The surface this binder covers is a run of helices on a DUF2573 domain-containing protein from Paenibacillus, shown here in what may be one domain of it. The patch mixes aromatic side chains (tryptophan, tyrosine, histidine, phenylalanine) with many charged ones, both basic and acidic, so a binder has to offer greasy contact and well-placed charge side by side. The binder is a 76-residue minibinder, mostly helical. Each effect reported below rests on how a structure prediction model scores the interface; the structures are computed too, and nothing here is measured.

Target sequence: MTDNLSASFDALLEKYADLLTGHTDTATVEKVKMWALYNHMHKTMPNLTRHWNNANPEGKAAVRALFEEIKQMNEAHRANEGDEQ
Starting binder sequence: MSEIETFSELQDELEELLYALIVLGRPKGSPKYKRFREINSDLVDFQLFYFDNMDKENIEEAYQRYLAEKRRKRNQ

Computed backbone of the complex, before any changes:
Amino acid sequence: MTDNLSASFDALLEKYADLLTGHTDTATVEKVKMWALYNHMHKTMPNLTRHWNNANPEGKAAVRALFEEIKQMNEAHRANEGDEQ
Amino acid sequence: MSEIETFSELQDELEELLYALIVLGRPKGSPKYKRFREINSDLVDFQLFYFDNMDKENIEEAYQRYLAEKRRKRNQ
Repeated sequence: MTDNLSASFDALLEKYADLLTGHTDTATVEKVKMWALYNHMHKTMPNLTRHWNNANPEGKAAVRALFEEIKQMNEAHRANEGDEQ
Repeated sequence: MSEIETFSELQDELEELLYALIVLGRPKGSPKYKRFREINSDLVDFQLFYFDNMDKENIEEAYQRYLAEKRRKRNQ
């Protein structure tokens, strides 16, 4: 039941992750999901994310590491694509 | 050369690009795909910058500082 709903939405997320990072494996899609959700929350509810970061320094560090990883994947993706265009 | 002056403008262009690429199926190598790669790189870089400068600024203020810092680094 839940797998059926999740599978249809996962197809959209895989396309997005592919555009962003060049990868569609499950681990990468999960990272992109967390990155996008945190960005949305920080943009729309910045006091919530600021409070969470201040109360959870280890969590803050983990989110930063995720953001850096997304950046590195995007840079590698651009390098692979940029040589053609 | 597109000039993006605000984060709201960045988001608007990204939305249009993603619609073209995902819904309309514009291919790899198209102008929309090339523009997406440029804008997406700025988005990813800015989101890390904003995370690191999360104190008191709203996202538009942070974006203005991001643009200023980016221009300053090019001059060094």

In the starting model, the binder's second helix does most of the work. Its Phe51 sits among the target's Tyr38, Lys60, Val63, Arg64 and Phe67, its Gln47 lies against the target's Asn39 and Phe67, and its Asp45 pairs with the target's Lys71. The first helix adds Leu18, Leu21 and Ile22 around the target's Leu12, Lys15, Tyr16 and Leu19. The loop after helix 2 places Met54 near the target's His42, Arg50 and Asn53. This is the first working design, and each trial below is compared with whatever the working design is at that point.

Trial 1 is a swap of leucine 18 to lysine, on the binder's first helix. The leucine rests against the target's Tyr16. Now, when it comes to leucine 18 to lysine, predicted binding to the target stays where it was, so the working design keeps its leucine. The lysine still lies along Tyr16 and adds a hydrogen bond to it. Probably the new polar contact roughly pays for the lost greasy one.

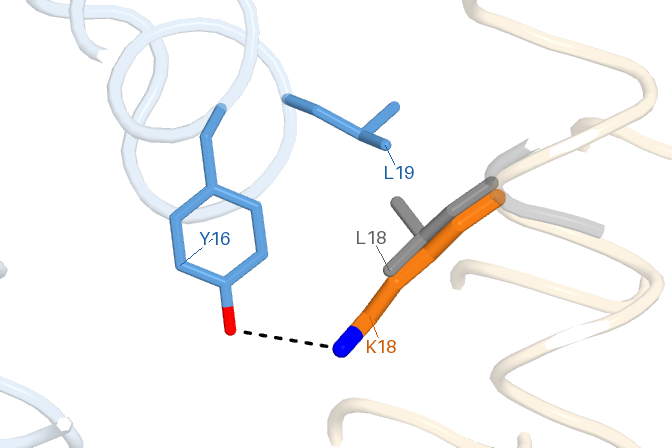
Leucine 18 to lysine, with the old side chain in gray, the new one in orange and the target's Tyr16 and Leu19 in blue. Each close-up shows one of several predicted models, with close polar atoms joined by dashes; the description keeps to bonds found in a majority of the models.

Trial 2 makes two swaps at once: leucine 48 to tyrosine on helix 2, and methionine 54 to tryptophan in the loop after it. Leu48 touches the target's Arg64. Met54 touches His42, Arg50 and Asn53, and its backbone hydrogen-bonds to Arg50. In this binder, the pair together reduces predicted binding, and neither swap is kept. Tyr48 now reaches the target's Phe67, Glu68 and Lys71, while Trp54 meets Tyr38, His42 and Phe67 and keeps the backbone bond. More aromatic contact does not help here, perhaps because such bulky rings crowd the site; which swap is to blame can't be told.

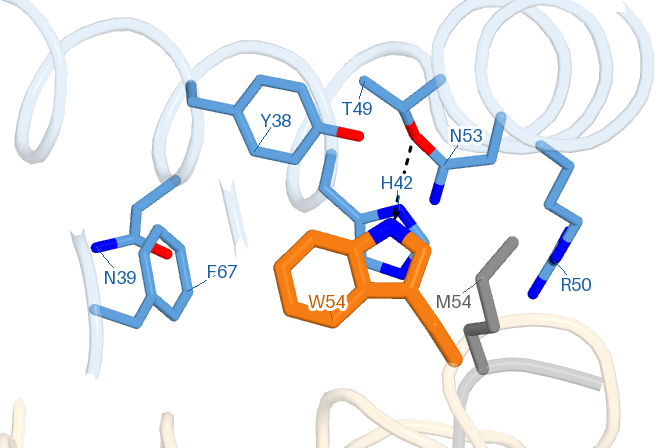
Methionine 54 to tryptophan, with the target's Tyr38, Asn39, His42, Thr49, Arg50, Asn53 and Phe67.

Trial 3 is a swap of aspartate 52 to alanine, near the end of helix 2. The aspartate forms a salt bridge with the target's Arg64. The aspartate 52 to alanine substitution is predicted to be neutral with respect to affinity for the target, and the working design stays as it is. Alanine has no lasting contact with the target, so the salt bridge is gone at no visible cost. A likely reading is that water serves both charges about as well as they serve each other.

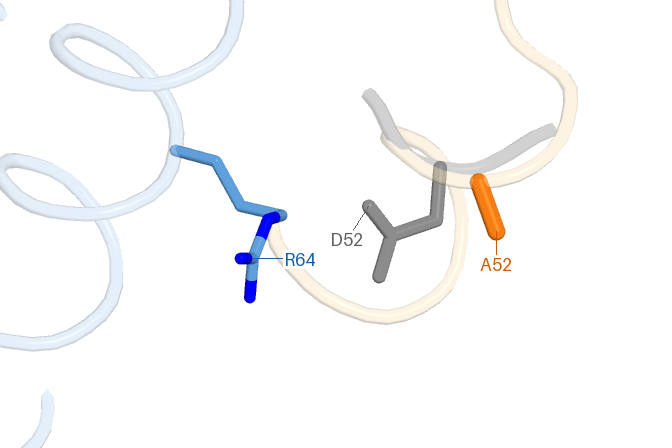
Aspartate 52 to alanine, with the target's Arg64.

Trial 4 is a swap of phenylalanine 7 to tryptophan, early in helix 1. The phenylalanine leans on the target's Lys43. With tryptophan 7 introduced, the predicted affinity of the binder for the target holds steady, and the phenylalanine remains. The tryptophan makes no lasting contact with the target, and the neighboring Gln11 loses its hydrogen bond to Lys43 as well. This suggests that the greasy touch on a flexible, charged lysine is worth little.

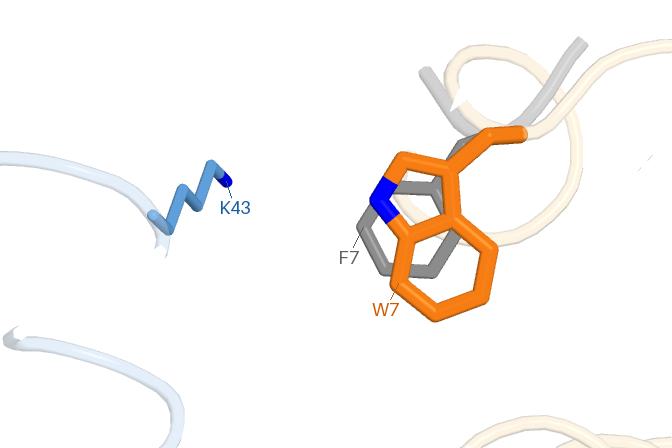
Phenylalanine 7 to tryptophan, with the target's Lys43.

Trial 5 is a swap of serine 41 to arginine, on helix 2. The serine touches the target's Arg78 and hydrogen-bonds to it. Now, when it comes to serine 41 to arginine, predicted binding stays where it was, and the serine is retained. The new arginine still lies against Arg78, but two positive charges now sit close together and the hydrogen bond is lost. Extra contact from the longer side chain may offset that repulsion.

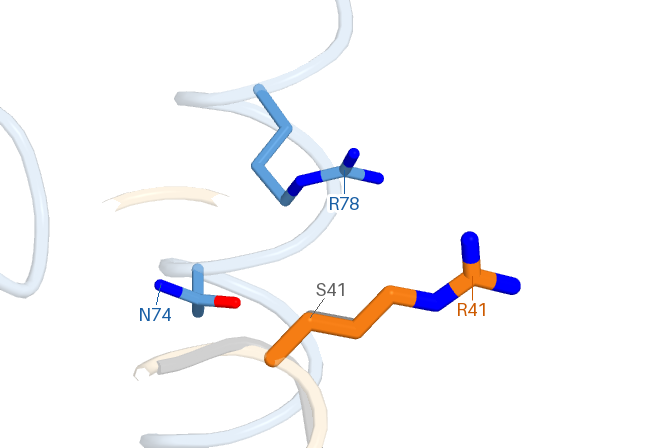
Serine 41 to arginine, with the target's Asn74 and Arg78.

Trial 6 is a swap of isoleucine 4 to proline, in the loop before helix 1. The isoleucine has no steady contact with the target. In this binder, isoleucine 4 to proline boosts predicted binding, and it becomes part of the working design. Proline doesn't touch the target either, and Phe7 even lets go of the target's Lys43, so the contacts don't explain the gain. Proline is a stiff residue, and it may steady the start of the chain.

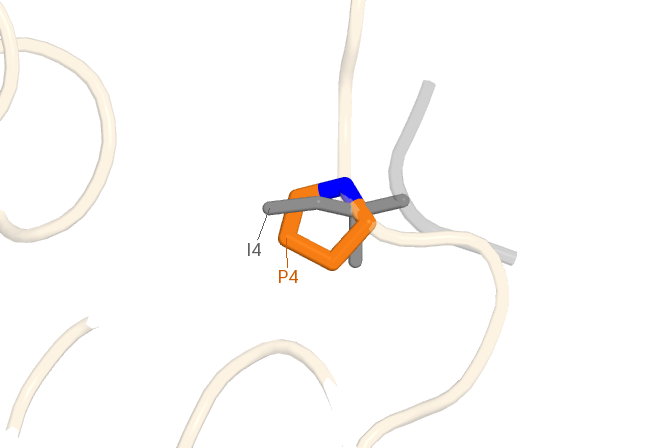
Isoleucine 4 to proline, a position with no target residue close enough to draw.

Trial 7 makes two swaps: serine 8 to lysine on helix 1, and methionine 54 to phenylalanine in the loop. Ser8 touches nothing on the target. Met54 touches His42, Thr49, Arg50 and Asn53, with its backbone hydrogen-bonded to Arg50. The paired substitution is predicted to enhance affinity for the target, and both swaps join the working design. Lys8 still makes no steady contact, while Phe54 now rests on the target's Lys60. Elsewhere, the binder's Tyr33 gains a hydrogen bond to His77, and its Lys34 a salt bridge with Asp83. Those new polar links may account for the gain, but the credit can't be divided between the two swaps.

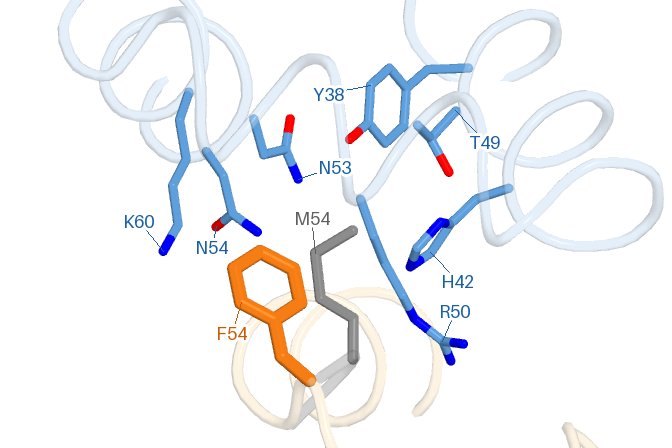
Methionine 54 to phenylalanine, with the target's Tyr38, His42, Thr49, Arg50, Asn53, Asn54 and Lys60.

Trial 8 is a swap of leucine 43 to lysine, on helix 2. The leucine sits against the target's Trp35. With lysine 43 introduced, the predicted affinity of the binder for the target rises, and the lysine is kept. It makes only slight contact with Trp35, so the gain doesn't come from a better grip there. The binder's Arg37 picks up a salt bridge with the target's Glu81, and a charged side chain may simply be happier than leucine if this spot is open to water.

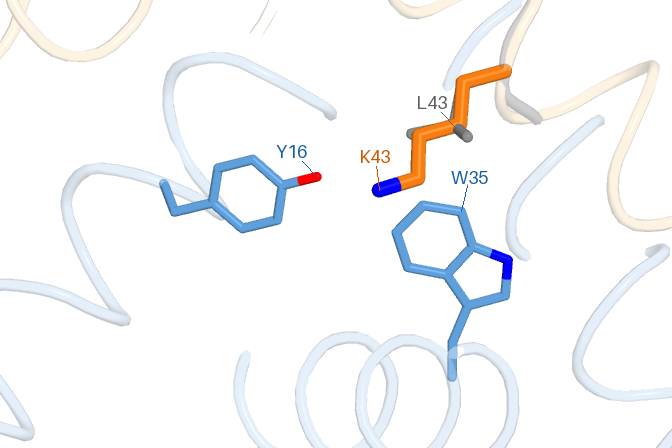
Leucine 43 to lysine, with the target's Tyr16 and Trp35.

Trial 9 is a swap of lysine 56 to glycine, in the loop between helices 2 and 3. The lysine has no steady contact with the target. Now, when it comes to lysine 56 to glycine, predicted binding gets worse, and the lysine stays. The glycine only grazes the target's Arg50, and farther away Arg37 loses its salt bridge with Glu81. With no side chain, glycine probably leaves the loop floppier.

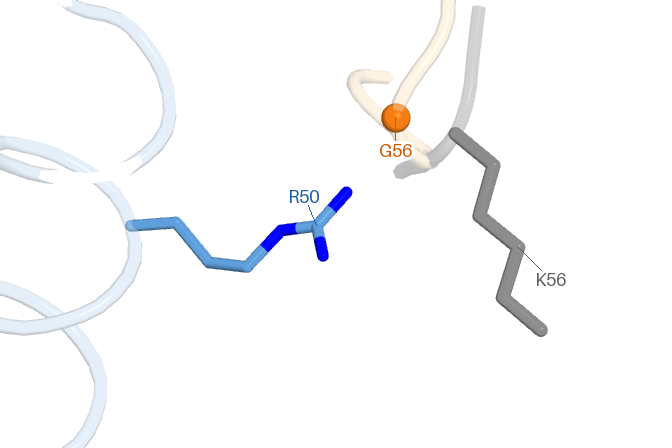
Lysine 56 to glycine, with the target's Arg50.

Trial 10 is a swap of aspartate 12 to serine, on helix 1. The aspartate doesn't contact the target. In this binder, aspartate 12 to serine does not alter predicted binding, and the working design is unchanged. Serine makes no contact either. One small polar residue replaces another away from the target, which fits the flat result.

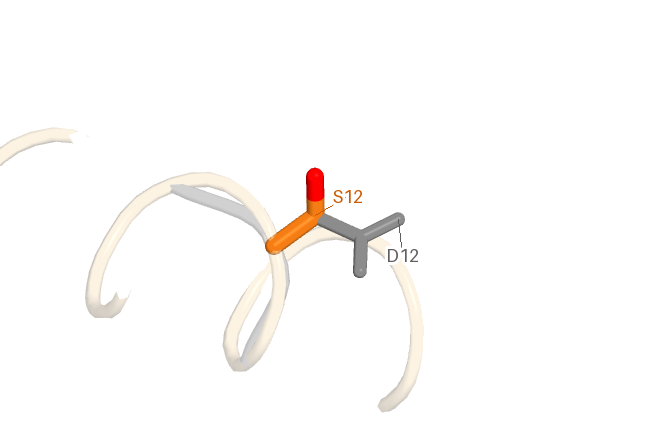
Aspartate 12 to serine, a position with no target residue close enough to draw.

Trial 11 makes two swaps: arginine 26 to isoleucine in the loop after helix 1, and glutamine 47 to aspartate on helix 2. Arg26 has no steady target contact, while Gln47 lies against the target's Asn39 and Phe67. The paired substitution is predicted to reduce affinity for the target by a large margin, and neither swap is kept. Asp47 keeps both neighbors and even adds a hydrogen bond to Asn39 and a salt bridge with the target's Lys43. Ile26 touches nothing, and helix 1 loses several contacts. A negative charge beside the greasy Phe67 is a plausible cost, though this trial can't separate the two swaps.

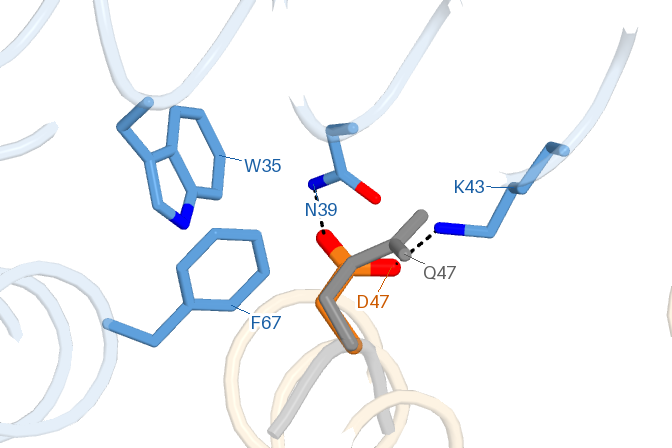
Glutamine 47 to aspartate, as modeled in trial 11, with the target's Trp35, Asn39, Lys43 and Phe67.

Trial 12 is the swap of glutamine 47 to aspartate by itself. The glutamine again starts out against Asn39 and Phe67. With aspartate 47 introduced alone, the predicted affinity of the binder for the target falls a long way, and the glutamine stays. The same new hydrogen bond and salt bridge appear, so this one swap is enough for a large loss despite them. The charge near Phe67 remains the likeliest reason.

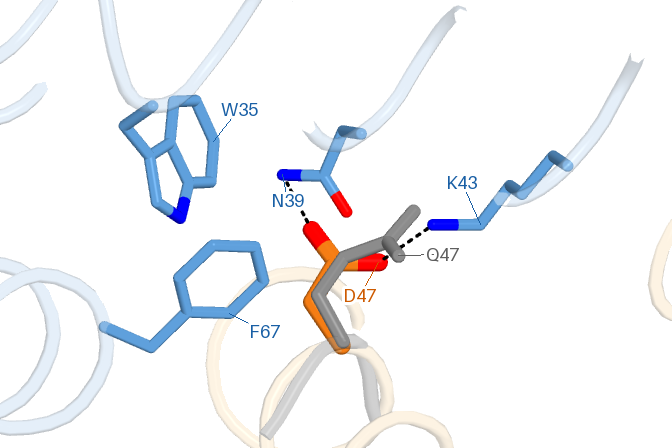
Glutamine 47 to aspartate on its own, with the target's Trp35, Asn39, Lys43 and Phe67.

Trial 13 is a swap of phenylalanine 49 to tyrosine, on helix 2. The phenylalanine has no steady contact with the target. Now, when it comes to phenylalanine 49 to tyrosine, predicted binding gets worse, and the phenylalanine stays. Tyr49 doesn't meet the target either, but the binder's Tyr33 loses its hydrogen bonds to His77 and to the backbone of Leu19. The added hydroxyl may disturb the binder's own packing, though the contacts can't confirm it.

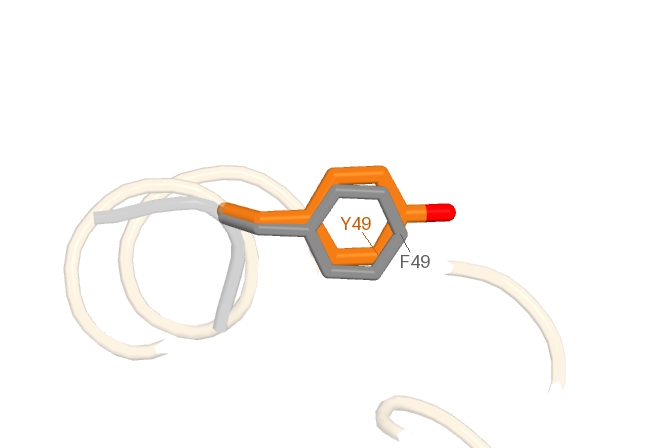
Phenylalanine 49 to tyrosine, a position with no target residue close enough to draw.

Trial 14 is a swap of arginine 37 to lysine, on helix 2. The arginine forms salt bridges with the target's Glu81 and Asp83. In this binder, arginine 37 to lysine greatly reduces predicted binding, and the arginine stays. The lysine has the same charge, yet it makes only faint contact with Arg78 and Glu81, and both salt bridges vanish. Arginine's larger, flatter charged group is probably better at engaging two acids at once.

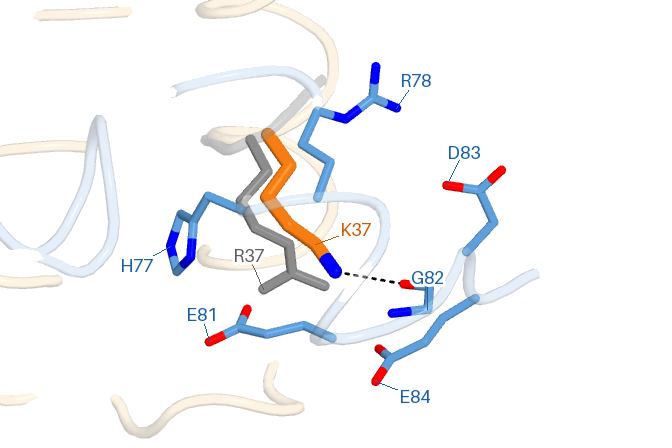
Arginine 37 to lysine, with the target's His77, Arg78, Glu81, Gly82, Asp83 and Glu84.

Trial 15 is a swap of aspartate 45 to glutamate, on helix 2. The aspartate pairs with the target's Lys71 while sitting close to Glu75, which carries the same charge as it does. The aspartate 45 to glutamate substitution is predicted to reduce affinity for the target, and the aspartate stays. The glutamate touches Lys71 without forming the salt bridge, and it is still near Glu75. The longer side chain seems to keep the repulsion and lose the attraction.

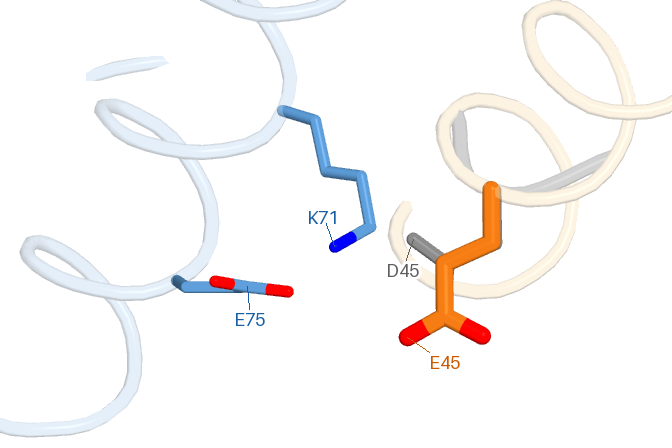
Aspartate 45 to glutamate, with the target's Lys71 and Glu75.

Trial 16 is a swap of phenylalanine 51 to valine, on helix 2. The phenylalanine touches Tyr38, Lys60, Val63, Arg64 and Phe67 of the target. With valine 51 introduced, the predicted affinity of the binder for the target falls, and the phenylalanine stays. Valine holds on to Lys60, Arg64 and Phe67, and its backbone hydrogen-bonds to Lys60, but Tyr38 and Val63 are lost. It is likely just too small to fill the space a ring fills.

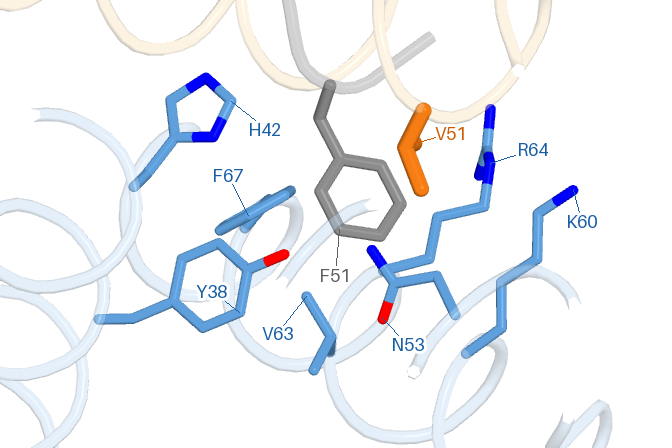
Phenylalanine 51 to valine, with the target's Tyr38, His42, Asn53, Lys60, Val63, Arg64 and Phe67.

Trial 17 is a swap of glutamate 38 to phenylalanine, on helix 2. The glutamate makes only light contact with the target's Arg78. Now, when it comes to glutamate 38 to phenylalanine, predicted binding gets much worse, and the glutamate stays. The model doesn't settle on a trustworthy placement for this variant, so its contacts can't be read. Trading a charged side chain for a large greasy one may upset how the binder sits.

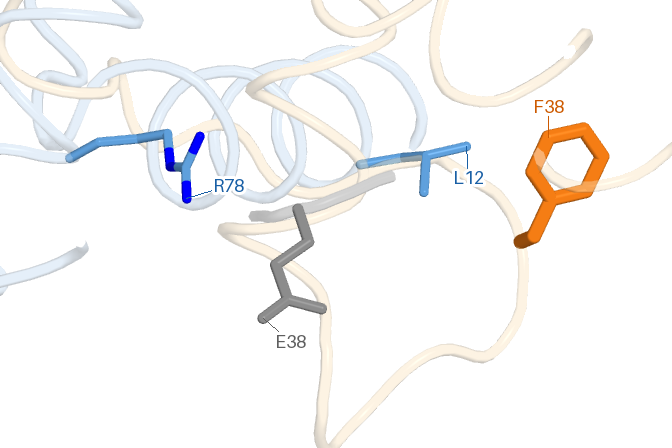
Glutamate 38 to phenylalanine, with the variant laid onto the earlier design's pose and the target's Leu12 and Arg78 shown.

Trial 18 makes two swaps on helix 2: phenylalanine 36 to leucine and glutamate 38 to methionine. Phe36 touches the target's Tyr16 and Leu19, and Glu38 lightly meets Arg78. In this binder, the two together greatly reduce predicted binding, and neither is kept. Leu36 holds Leu19 but drops Tyr16, Met38 has no steady contact, and Tyr33 loses its hydrogen bonds to His77 and the Leu19 backbone. Losing an aromatic ring and a negative charge could each hurt, and the trial doesn't say which matters more.

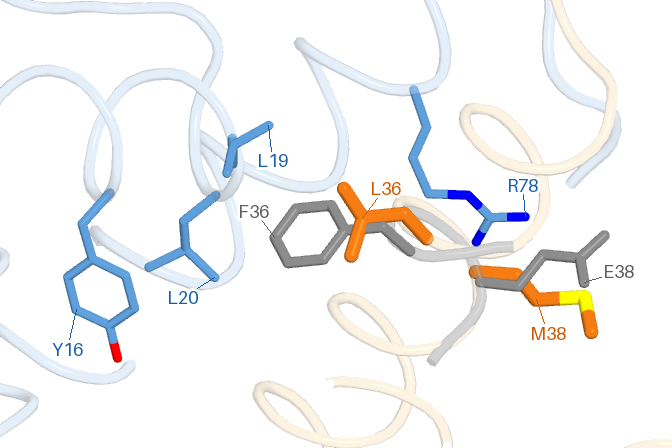
Phenylalanine 36 to leucine and glutamate 38 to methionine, with the target's Tyr16, Leu19, Leu20 and Arg78.

The best design overall is therefore the working design left by trial 8. It carries four swaps from the start: isoleucine 4 to proline, serine 8 to lysine, leucine 43 to lysine and methionine 54 to phenylalanine. It is predicted to bind far better than the starting binder.

Final binder sequence: MSEPETFKELQDELEELLYALIVLGRPKGSPKYKRFREINSDKVDFQLFYFDNFDKENIEEAYQRYLAEKRRKRNQ

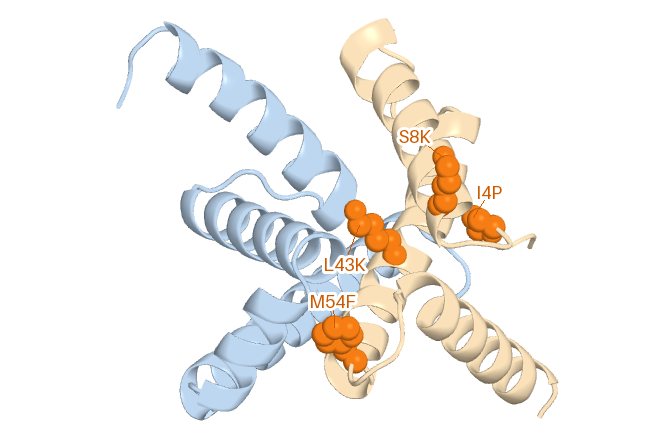
The whole final complex, with the target in pale blue, the binder in pale orange and the side chains that differ from the start as orange spheres.

So what does this target want from a binder? The predictions favor a second helix that carries most of the interface, with a specific kind of side chain at each key position. Position 51 wants a full aromatic ring among Tyr38, Val63 and Phe67 of the target; valine falls short. Position 47 wants a neutral polar side chain beside Asn39 and Phe67, and aspartate is costly even when it gains a salt bridge. Position 37 wants arginine for Glu81 and Asp83, since lysine's charge alone isn't enough. Position 45 wants the short acid, aspartate, facing Lys71.

Position 38 favors glutamate over phenylalanine. Methionine there also looks poor, but it was only tried together with the loss of Phe36, so the case for an aromatic at 36 is suggestive rather than settled. At 54, phenylalanine looks good and tryptophan doubtful, though each came with a partner swap. Lysine at 43 helps even though it gives up most of a contact with Trp35.

Some positions matter without touching the target: proline at 4 is favored, and so is keeping Lys56 and Phe49. Others look forgiving in the swaps tried: 7, 12, 18, 41 and 52. The things to avoid are a negative charge next to Phe67, a shrunken side chain at 51, and the assumption that every salt bridge counts equally. Losing the one from Asp52 costs nothing in the predictions, while losing those from Arg37 goes with a large drop.